Recognition of a PemK/MazF family toxin by an antibody Fv

The surface covered by this antibody is a patch of strands and loops on a type II toxin-antitoxin system PemK/MazF family toxin from Thomasclavelia ramosa. The strands present tyrosine and methionine side chains, while the loops add valine, threonine, lysine and an acidic stretch.

Target sequence: MNIKRGEVYYINIENKTNHIQNGHRPYLIVSNNKCNEYSPTLLAVALTTKLKRLEMPTHVEINDLKVKSMALCEQIFTVSRDDICDENYMGTISNKTLHKINIALIESLGIID

Starting heavy-chain and light-chain variable domains: VH: QVQLVQSGAEVKKPGESVKVSCKASGYTFNTPFMHWVRQAPGQGLEWMGWIFVPEGITQYNEKFKGRVTITADKSTSTAYMELSSLRSEDTAVYYCAREVRYSLYWGQGTTVTVSS VL: DIQMTQSPSSLSASVGDRVTITCKASQNVDDNFAWYQQKPGKAPKLLISSATTLQSGVPSRFSGSGSGTDFTLTISSLQPEDFATYFCQQDNSLPITFGQGTKVEIK

Structure prediction before any mutation:
């Protein structure tokens, strides 16, 4: 399966403890495509359909999917390639939106230049 | 193997409602999007709406908005379409379809006949 | 709404013939486009996804080409089981819309 940066999947991540809230959530793939091609693990940010606190610099509104969503770029996860399949695919965001995601990730990770 | 099995044929009178079920089997996860599409006799295919199964969020074709309700029950892996205020032109085969990357995989269809 | 127009609406062909069906979208749909086969009394069956990607279990005599607004389904050598109605579909924007269909009949 060829997974690309900017693709969104509905992923079931099992809850391993009562202190970590996992579950069925949309996730936006943000790892680079070289990683996406070969790595057993990928990086993703969580999405929500609850459009609250859009003013936060780590939140990016997404209008490019069938379901209106917001990316939570402060919520970065490692996801297994095994949890990603074509049946879970929700869509791909535009390059314009992905640029906003890049800015929000820089903010979230404290990258200063 | 994933199968979509729909409820049986229905005969209705104008003004009544119909509710068609679509049960997914051989499928272990919620398909994010389930669609409903209809086909009148000798006619083409007409998209009615979709449901985002995990959260129950729907969007309907404007033609059917106000008359169609799409729901899903995750515990039974079953989607439903209810069409109200039936008219003779609603006579059609109604299909549920799961979406896999831009493409539809269809149930067997449910014939709904609306006659006075 | 994006209108999908197929040509021809019907055709008659013999076993072994090359069959070409076209579909034109009223707006750009990129490659968010699919072809379906439907036999009488049956649900549509997916043949081609993303304009050109042949589905598993579909014979290699089927091929899809095009992007944007002009799409083509080709059957290189028609077989008896290929007599059916063929539909195009766009999924670039809602509502999802389909072509009116092309009926392929035995000559």
């Amino acid at each position: 399966m060829n997974i690309k940066r900017g693709e969104v999947y509905y992923i079931n991540i099992e809850n391993k403890t009562n202190h970590i809230q996992n579950g069925h959530r949309p996730y936006l793939i943000v790892s680079n495509n070289k990683c996406n091609e070969y790595s057993p693990t990928l990086l993703a940010v969580a999405l929500t359909t609850k459009l609250k606190r859009l003013e936060m610099p780590t939140h990016v509104e997404i209008n490019d999917l069938k379901v209106k969503s917001m990316a939570l770029c402060e919520q970065i996860f490692t996801v297994s390639r095994d949890d990603i399949c074509d049946e879970n695919y929700m869509g791909t965001i535009s390059n314009k939106t992905l640029h906003k995601i890049n800015i929000a990730l820089i903010e979230s990770l404290g990258i200063i230049d | 193997q994933v199968q979509l099995v729909q409820s049986g044929a229905e005969v209705k009178k104008p003004g009544e409602s119909v509710k068609v079920s679509c049960k997914a089997s051989g499928y272990t996860f919620n398909t994010p999007f389930m669609h409903w599409v209809r086909q009148a006799p000798g006619q083409g295919l007409e998209w009615m709406g979709w449901i985002f199964v995990p959260e129950g969020i729907t969007q309907y074709n404007e033609k059917f908005k106000g008359r169609v309700t799409i729901t899903a029950d995750k515990s039974t892996s079953t989607a439903y379409m209810e069409l109200s205020s039936l008219r003779s032109e609603d006579t059609a085969v109604y299909y549920c379809a799961r979406e896999v990357r831009y493409s539809l995989y269809w149930g067997q269809g449910t014939t709904v006949t609306v006659s006075s | 709404d994006i209108q999908m127009t197929q040509s021809p609406s019907s055709l008659s062909a013999s076993v072994g013939d090359r069959v070409t069906i076209t579909c034109k979208a009223s707006q750009n749909v990129d490659d968010n486009f699919a072809w379906y086969q439907q036999k009488p009394g049956k649900a549509p069956k997916l043949l081609i996804s993303s304009a050109t990607t042949l589905q598993s279990g579909v014979p290699s005599r089927f091929s899809g080409s095009g992007s944007g607004t002009d799409f083509t389904l080709t059957i290189s050598s028609l077989q008896p089981e290929d007599f059916a109605t063929y539909f195009c579909q766009q999924d670039n924007s809602l509502p999802i819309t389909f072509g009116q269909g092309t009926k392929v009949e035995i000559k």

Numbering runs sequentially along each chain and follows no antibody convention. All structures are computed rather than measured, as is every verdict on whether a substitution strengthens, weakens or preserves binding.

In the starting model, heavy-chain Phe33, Trp50 and Phe52 together cover target Tyr10, Lys66, Val67 and Met90. Heavy-chain Val100, Arg101 and Tyr102 lie along the target loop from Asp86 to Tyr89. Each candidate is made from the best design so far, called the reference, and is compared with it.

1. In the model, heavy-chain Glu55Trp renders the binder far less sticky toward the target. The original glutamate, in CDR-H2, rests against target Thr49 and forms a hydrogen bond with it. The tryptophan cannot be placed reliably, so its contacts are unknown. Loss of the polar interaction is a plausible cost, perhaps compounded by the bulk of the indole ring. The starting design remains the reference.

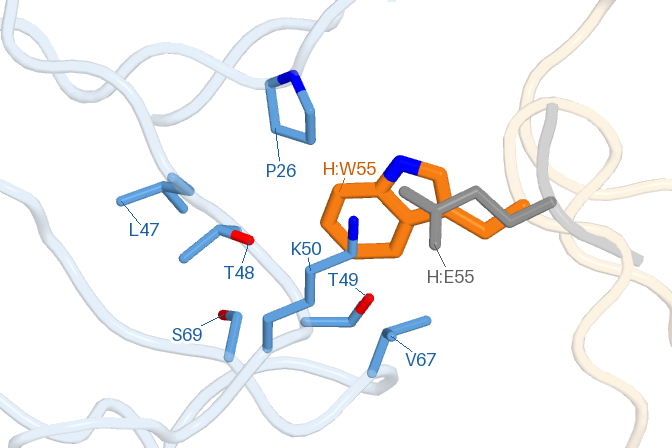
Heavy-chain Glu55Trp, with the old side chain in gray, the new one in orange, and target residues including Thr49, Lys50 and Val67 in blue. Dashes in these pictures mark polar contacts in a single prediction; the text follows the consensus of the predictions, so the two can differ.

2. In silico, the affinity of the heavy-chain Phe52Trp candidate declines relative to the reference. This CDR-H2 phenylalanine sits against a hydrophobic cluster formed by target Tyr10, Val67 and Met90. Tryptophan keeps those partners and also reaches target Pro26 and Thr49. Touching more of the surface need not mean fitting it better, and the smaller ring probably matches the cluster more closely. Phenylalanine is retained.

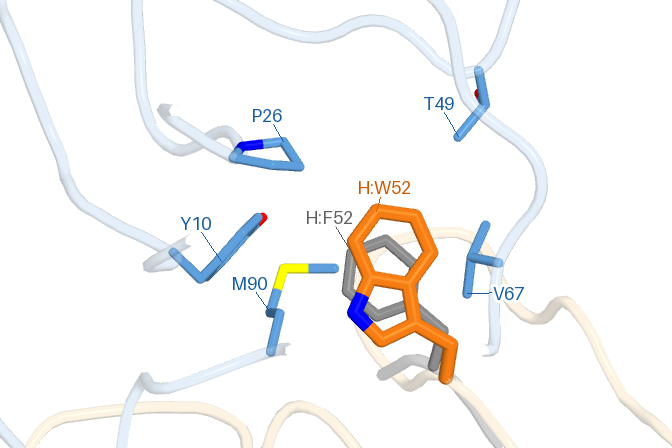
Heavy-chain Phe52Trp with target Tyr10, Pro26, Thr49, Val67 and Met90.

3. In the heavy-chain Glu99Gln candidate, predicted recognition of the target is better. The glutamate, in CDR-H3, forms a salt bridge with target Lys66, whereas glutamine only grazes target Lys66 and Glu87. Elsewhere, heavy-chain Arg101 gains a hydrogen bond between its backbone and that of target Asp86, and heavy-chain Pro32 trades contact with target Met90 for Tyr10. One interpretation is that a neutral side chain of similar size lets CDR-H3 settle against the acidic target loop, which outweighs the lost salt bridge. This candidate becomes the reference.

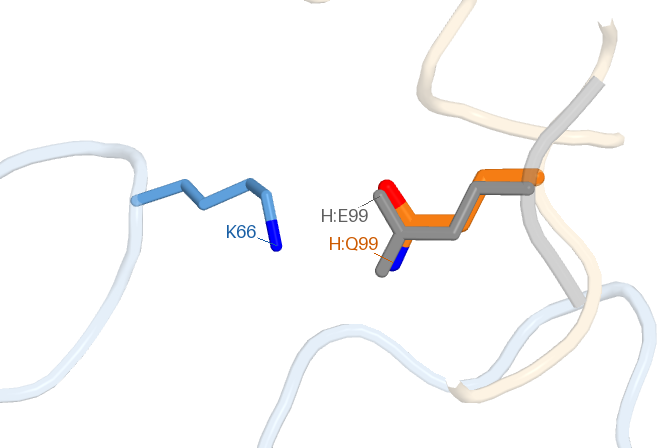
Heavy-chain Glu99Gln with target Lys66.

4. Swap heavy-chain Phe52Trp into the new reference, and the antibody ends up a weaker binder by prediction. This time both rings touch the same target residues, Tyr10, Val67 and Met90, so the added bulk brings no new partner. The agreement between two backgrounds suggests that the preference for phenylalanine reflects local shape. The substitution is set aside.

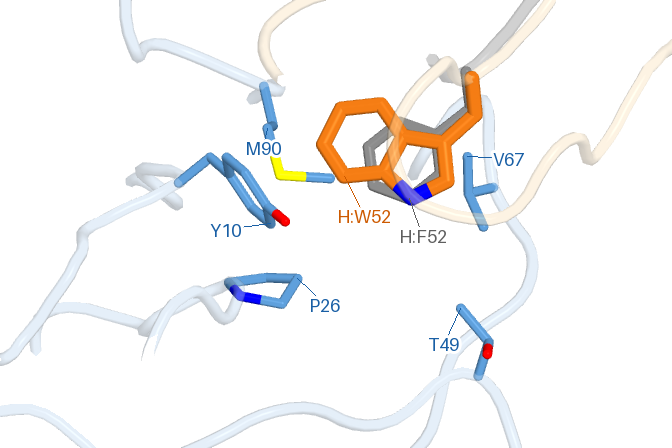
Heavy-chain Phe52Trp beside target Tyr10, Pro26, Thr49, Val67 and Met90.

5. For binding to the target, heavy-chain Val100Lys is predicted to be detrimental. The CDR-H3 valine lies against target Asp86 and Glu87. Lysine preserves both contacts and adds a salt bridge to target Glu87, so the contacts alone do not explain the decline. Possibly the ion pair fails to repay the cost of desolvating and ordering a long side chain, or the branched valine helps to hold the loop in shape. Valine stays.

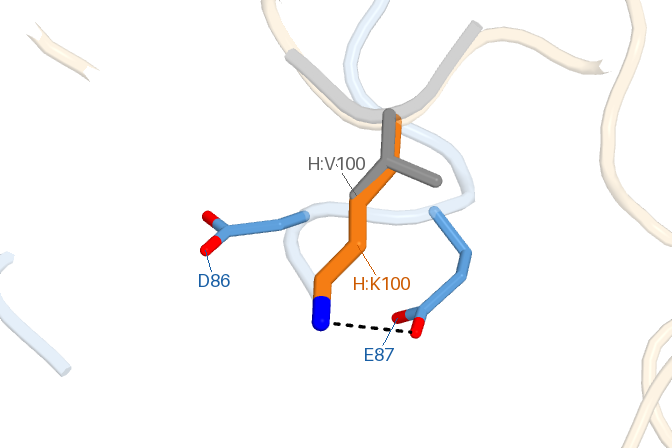
Heavy-chain Val100Lys with target Asp86 and Glu87.

6. As modelled, heavy-chain Thr31Ser leaves the binder about as sticky toward the target as before. Threonine at this CDR-H1 position only brushes target Glu87. Serine makes fuller contact with that residue and hydrogen-bonds to its backbone. Such a bond may simply replace one made with water, yielding little net gain. The reference keeps its threonine.

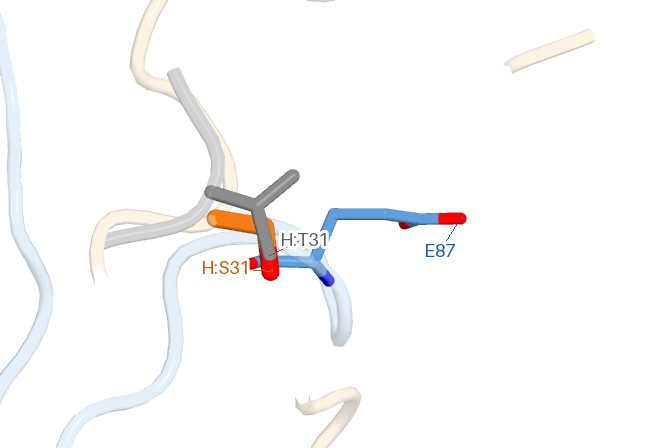
Heavy-chain Thr31Ser with target Glu87.

7. The computed affinity of the heavy-chain Pro32Phe candidate falls far below that of the reference. Proline, in CDR-H1, nestles against target Tyr10 and Asn88. Phenylalanine gives up both and lies against target Glu87 instead. Proline is compact and restricts its own backbone, so a large aromatic replacement may disturb both the local fit and the conformation of the loop. The substitution is not kept.

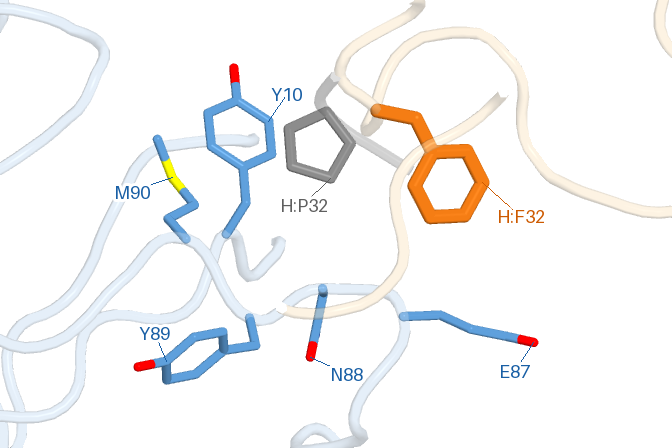
Heavy-chain Pro32Phe with target Tyr10, Glu87, Asn88, Tyr89 and Met90.

8. In the heavy-chain Pro32Gln candidate, modelled recognition of the target is poorer. Like phenylalanine, glutamine leaves target Tyr10 and Asn88 for Glu87. Its neighbours also change partners, as heavy-chain Thr31 picks up target Tyr10 and heavy-chain Phe33 loses target Met90. Since an aromatic and a polar replacement both fare worse, the small size or rigidity of proline is probably what matters. Proline remains.

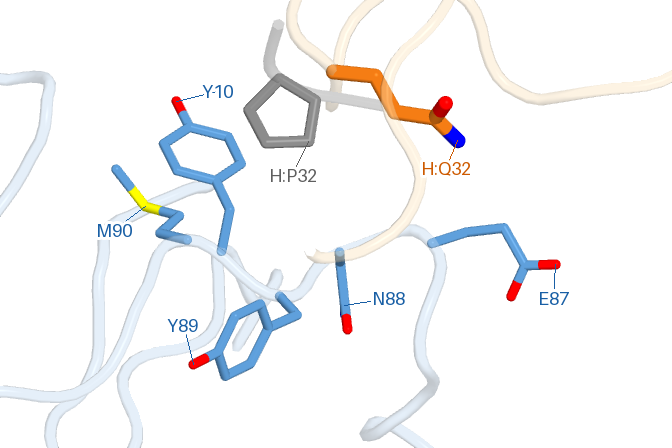
Heavy-chain Pro32Gln with target Tyr10, Glu87, Asn88, Tyr89 and Met90.

9. Swap in light-chain Asp91Glu, and the antibody is expected to bind much like the reference. Either acid at this CDR-L3 position forms a salt bridge with target Lys66, whose flexible side chain can presumably accommodate the extra methylene group. Heavy-chain Arg101 loses its salt bridge to target Glu7, with no evident net penalty. Aspartate is retained.

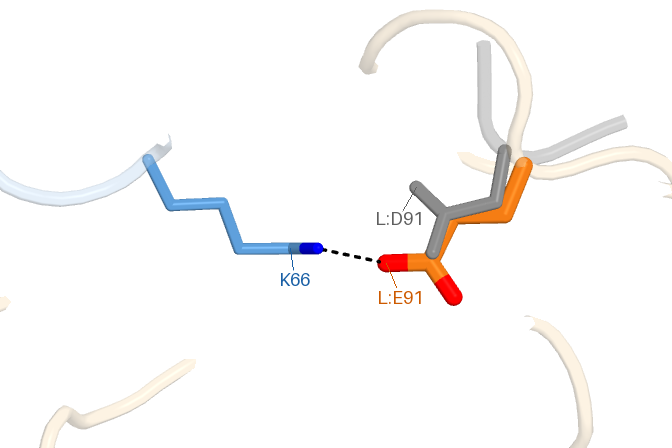
Light-chain Asp91Glu with target Lys66.

10. For predicted binding to the target, light-chain Leu94Asp is beneficial. Leucine, also in CDR-L3, offers target Lys66 only nonpolar contact. Aspartate forms a salt bridge with it, joining light-chain Asp91 around the positive charge. The gain probably comes from this better electrostatic match, although the result at heavy-chain position 99 indicates that the placement of an acid near this lysine matters. This candidate, which also carries heavy-chain Glu99Gln, becomes the reference.

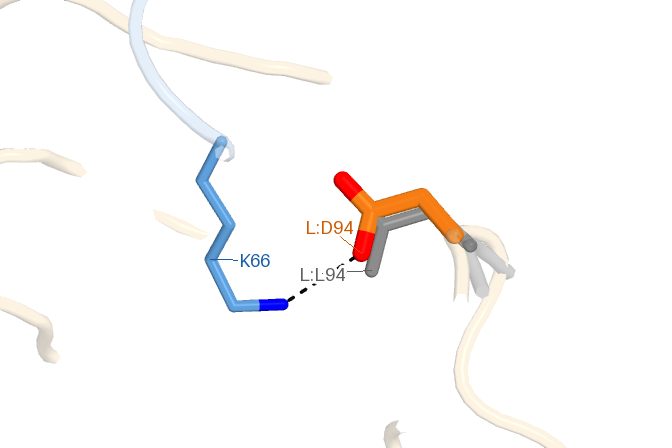
Light-chain Leu94Asp with target Lys66.

11. Made in the updated reference, heavy-chain Thr31Ser renders the modelled binder no more or less sticky toward the target. Threonine now rests against target Glu87, and serine exchanges that contact for a hydrogen bond to the same residue's backbone. The two small hydroxyl-bearing side chains appear interchangeable in both backgrounds. Threonine again stays.

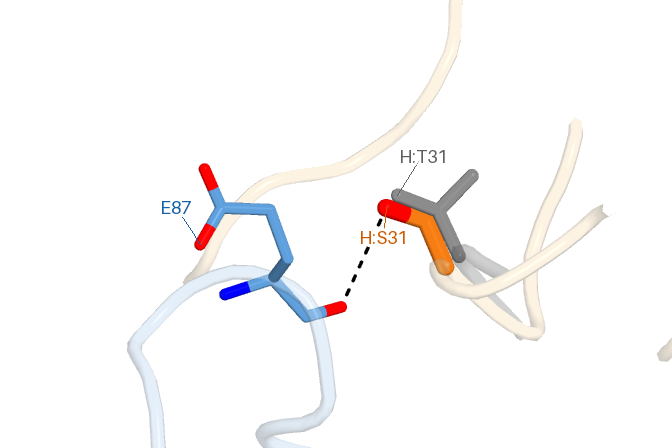
Heavy-chain Thr31Ser beside target Glu87.

12. In silico, the affinity of the heavy-chain Phe33Tyr candidate is on par with the reference. The CDR-H1 phenylalanine touches target Lys66, Val67 and Met90. Tyrosine holds on to target Lys66 and Met90 and adds a hydrogen bond to the methionine's backbone, but loses target Val67. The polar gain and the hydrophobic loss may roughly cancel. The reference is unchanged.

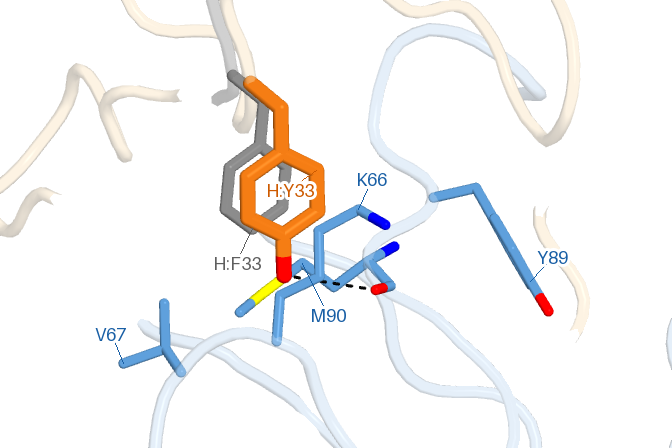
Heavy-chain Phe33Tyr with target Lys66, Val67, Tyr89 and Met90.

13. In the heavy-chain Glu55Leu candidate, recognition of the target is predicted to be poorer. In the current reference, the glutamate touches and hydrogen-bonds to target Thr49 and also forms a salt bridge with target Lys50. Leucine retains only nonpolar contact with the threonine, and heavy-chain Ile57 loses its own contact there. Taken with the tryptophan result, this suggests that the target loop needs a polar, probably acidic partner. Glutamate is kept.

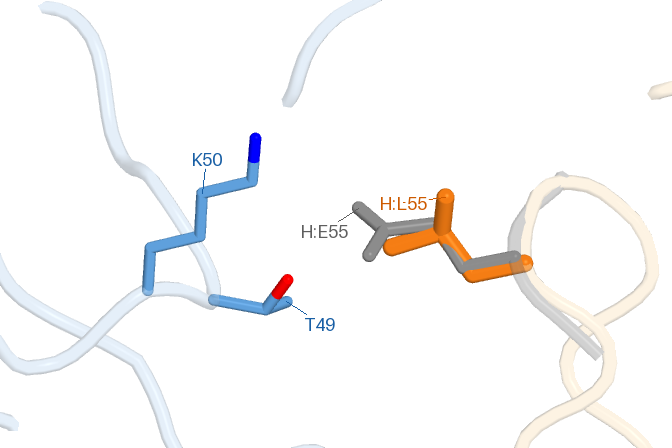
Heavy-chain Glu55Leu with target Thr49 and Lys50.

14. Swap in light-chain Phe33Leu, and computed binding ends up about the same as that of the reference. Neither side chain at this CDR-L1 position makes lasting contact with the target. An exchange of hydrophobic residues outside the contact surface presumably leaves the binding loops much as they were. The substitution is not carried forward.

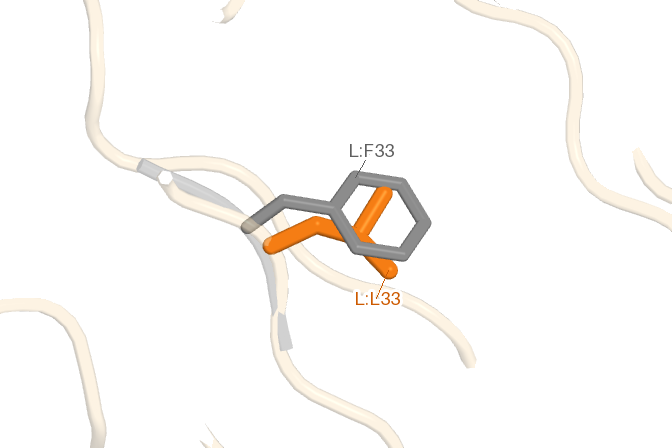
Light-chain Phe33Leu, with no target residue near enough to be drawn.

15. For binding to the target, heavy-chain Gln99Tyr is strongly detrimental in the prediction. Where glutamine only skims target Lys66 and Glu87, tyrosine presses against the lysine. The backbone hydrogen bond between heavy-chain Arg101 and target Asp86 disappears. That bond is present with glutamine and absent with both glutamate and tyrosine, which supports the idea that this position governs how CDR-H3 seats. Removing the charge seems insufficient if the replacement is bulky. Glutamine stays.

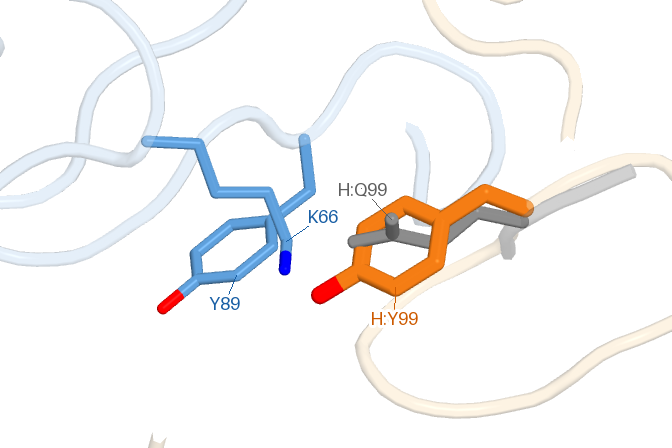
Heavy-chain Gln99Tyr with target Lys66 and Tyr89.

The best design overall is candidate 10, which combines heavy-chain Glu99Gln with light-chain Leu94Asp. It is predicted to bind far better than the starting design, and its interface is modelled with confidence.

Final sequences: VH: QVQLVQSGAEVKKPGESVKVSCKASGYTFNTPFMHWVRQAPGQGLEWMGWIFVPEGITQYNEKFKGRVTITADKSTSTAYMELSSLRSEDTAVYYCARQVRYSLYWGQGTTVTVSS VL: DIQMTQSPSSLSASVGDRVTITCKASQNVDDNFAWYQQKPGKAPKLLISSATTLQSGVPSRFSGSGSGTDFTLTISSLQPEDFATYFCQQDNSDPITFGQGTKVEIK

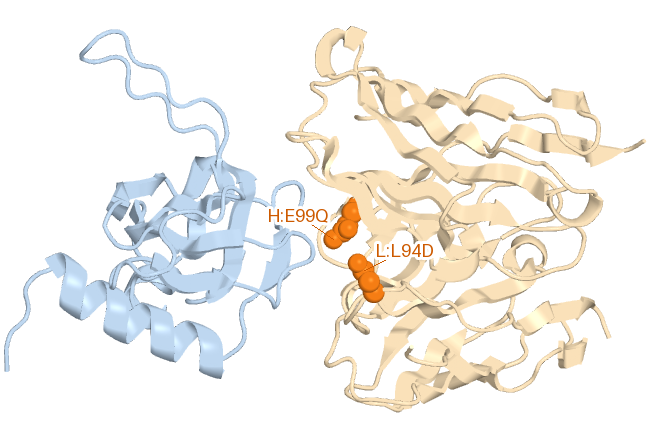
The whole final complex, with the target in pale blue, the binder in pale orange, and the side chains of heavy-chain Gln99 and light-chain Asp94 as orange spheres.

On this target, the predictions favor an aromatic cover for Tyr10, Val67, Met90 and the adjacent Lys66, supplied by heavy-chain Phe33, Trp50 and Phe52. Heavy-chain position 33 accepts tyrosine as well, position 52 prefers phenylalanine to tryptophan, and position 32 does best with proline. They also favor acids facing the target's lysines: light-chain Asp94 and either acid at light-chain position 91 for target Lys66, and heavy-chain Glu55 for target Lys50 and its neighbour Thr49.

Along the target loop from Asp86 to Tyr89, the final model relies on heavy-chain Arg98 and Arg101 for salt bridges and on heavy-chain Val100 and Tyr102 for close packing. The arginines and tyrosine, like heavy-chain Trp50, are never varied, so their importance is inferred from contacts alone. At heavy-chain position 99, the predictions favor a neutral, moderately sized glutamine that itself makes little contact.

The substitutions to avoid, by these predictions, are larger residues at heavy-chain positions 32 and 52, hydrophobic residues at heavy-chain 55, glutamate or tyrosine at heavy-chain 99, and lysine at heavy-chain 100. An added salt bridge or a wider contact is not enough on its own to improve predicted binding, and seems to help only where the surrounding loop still fits.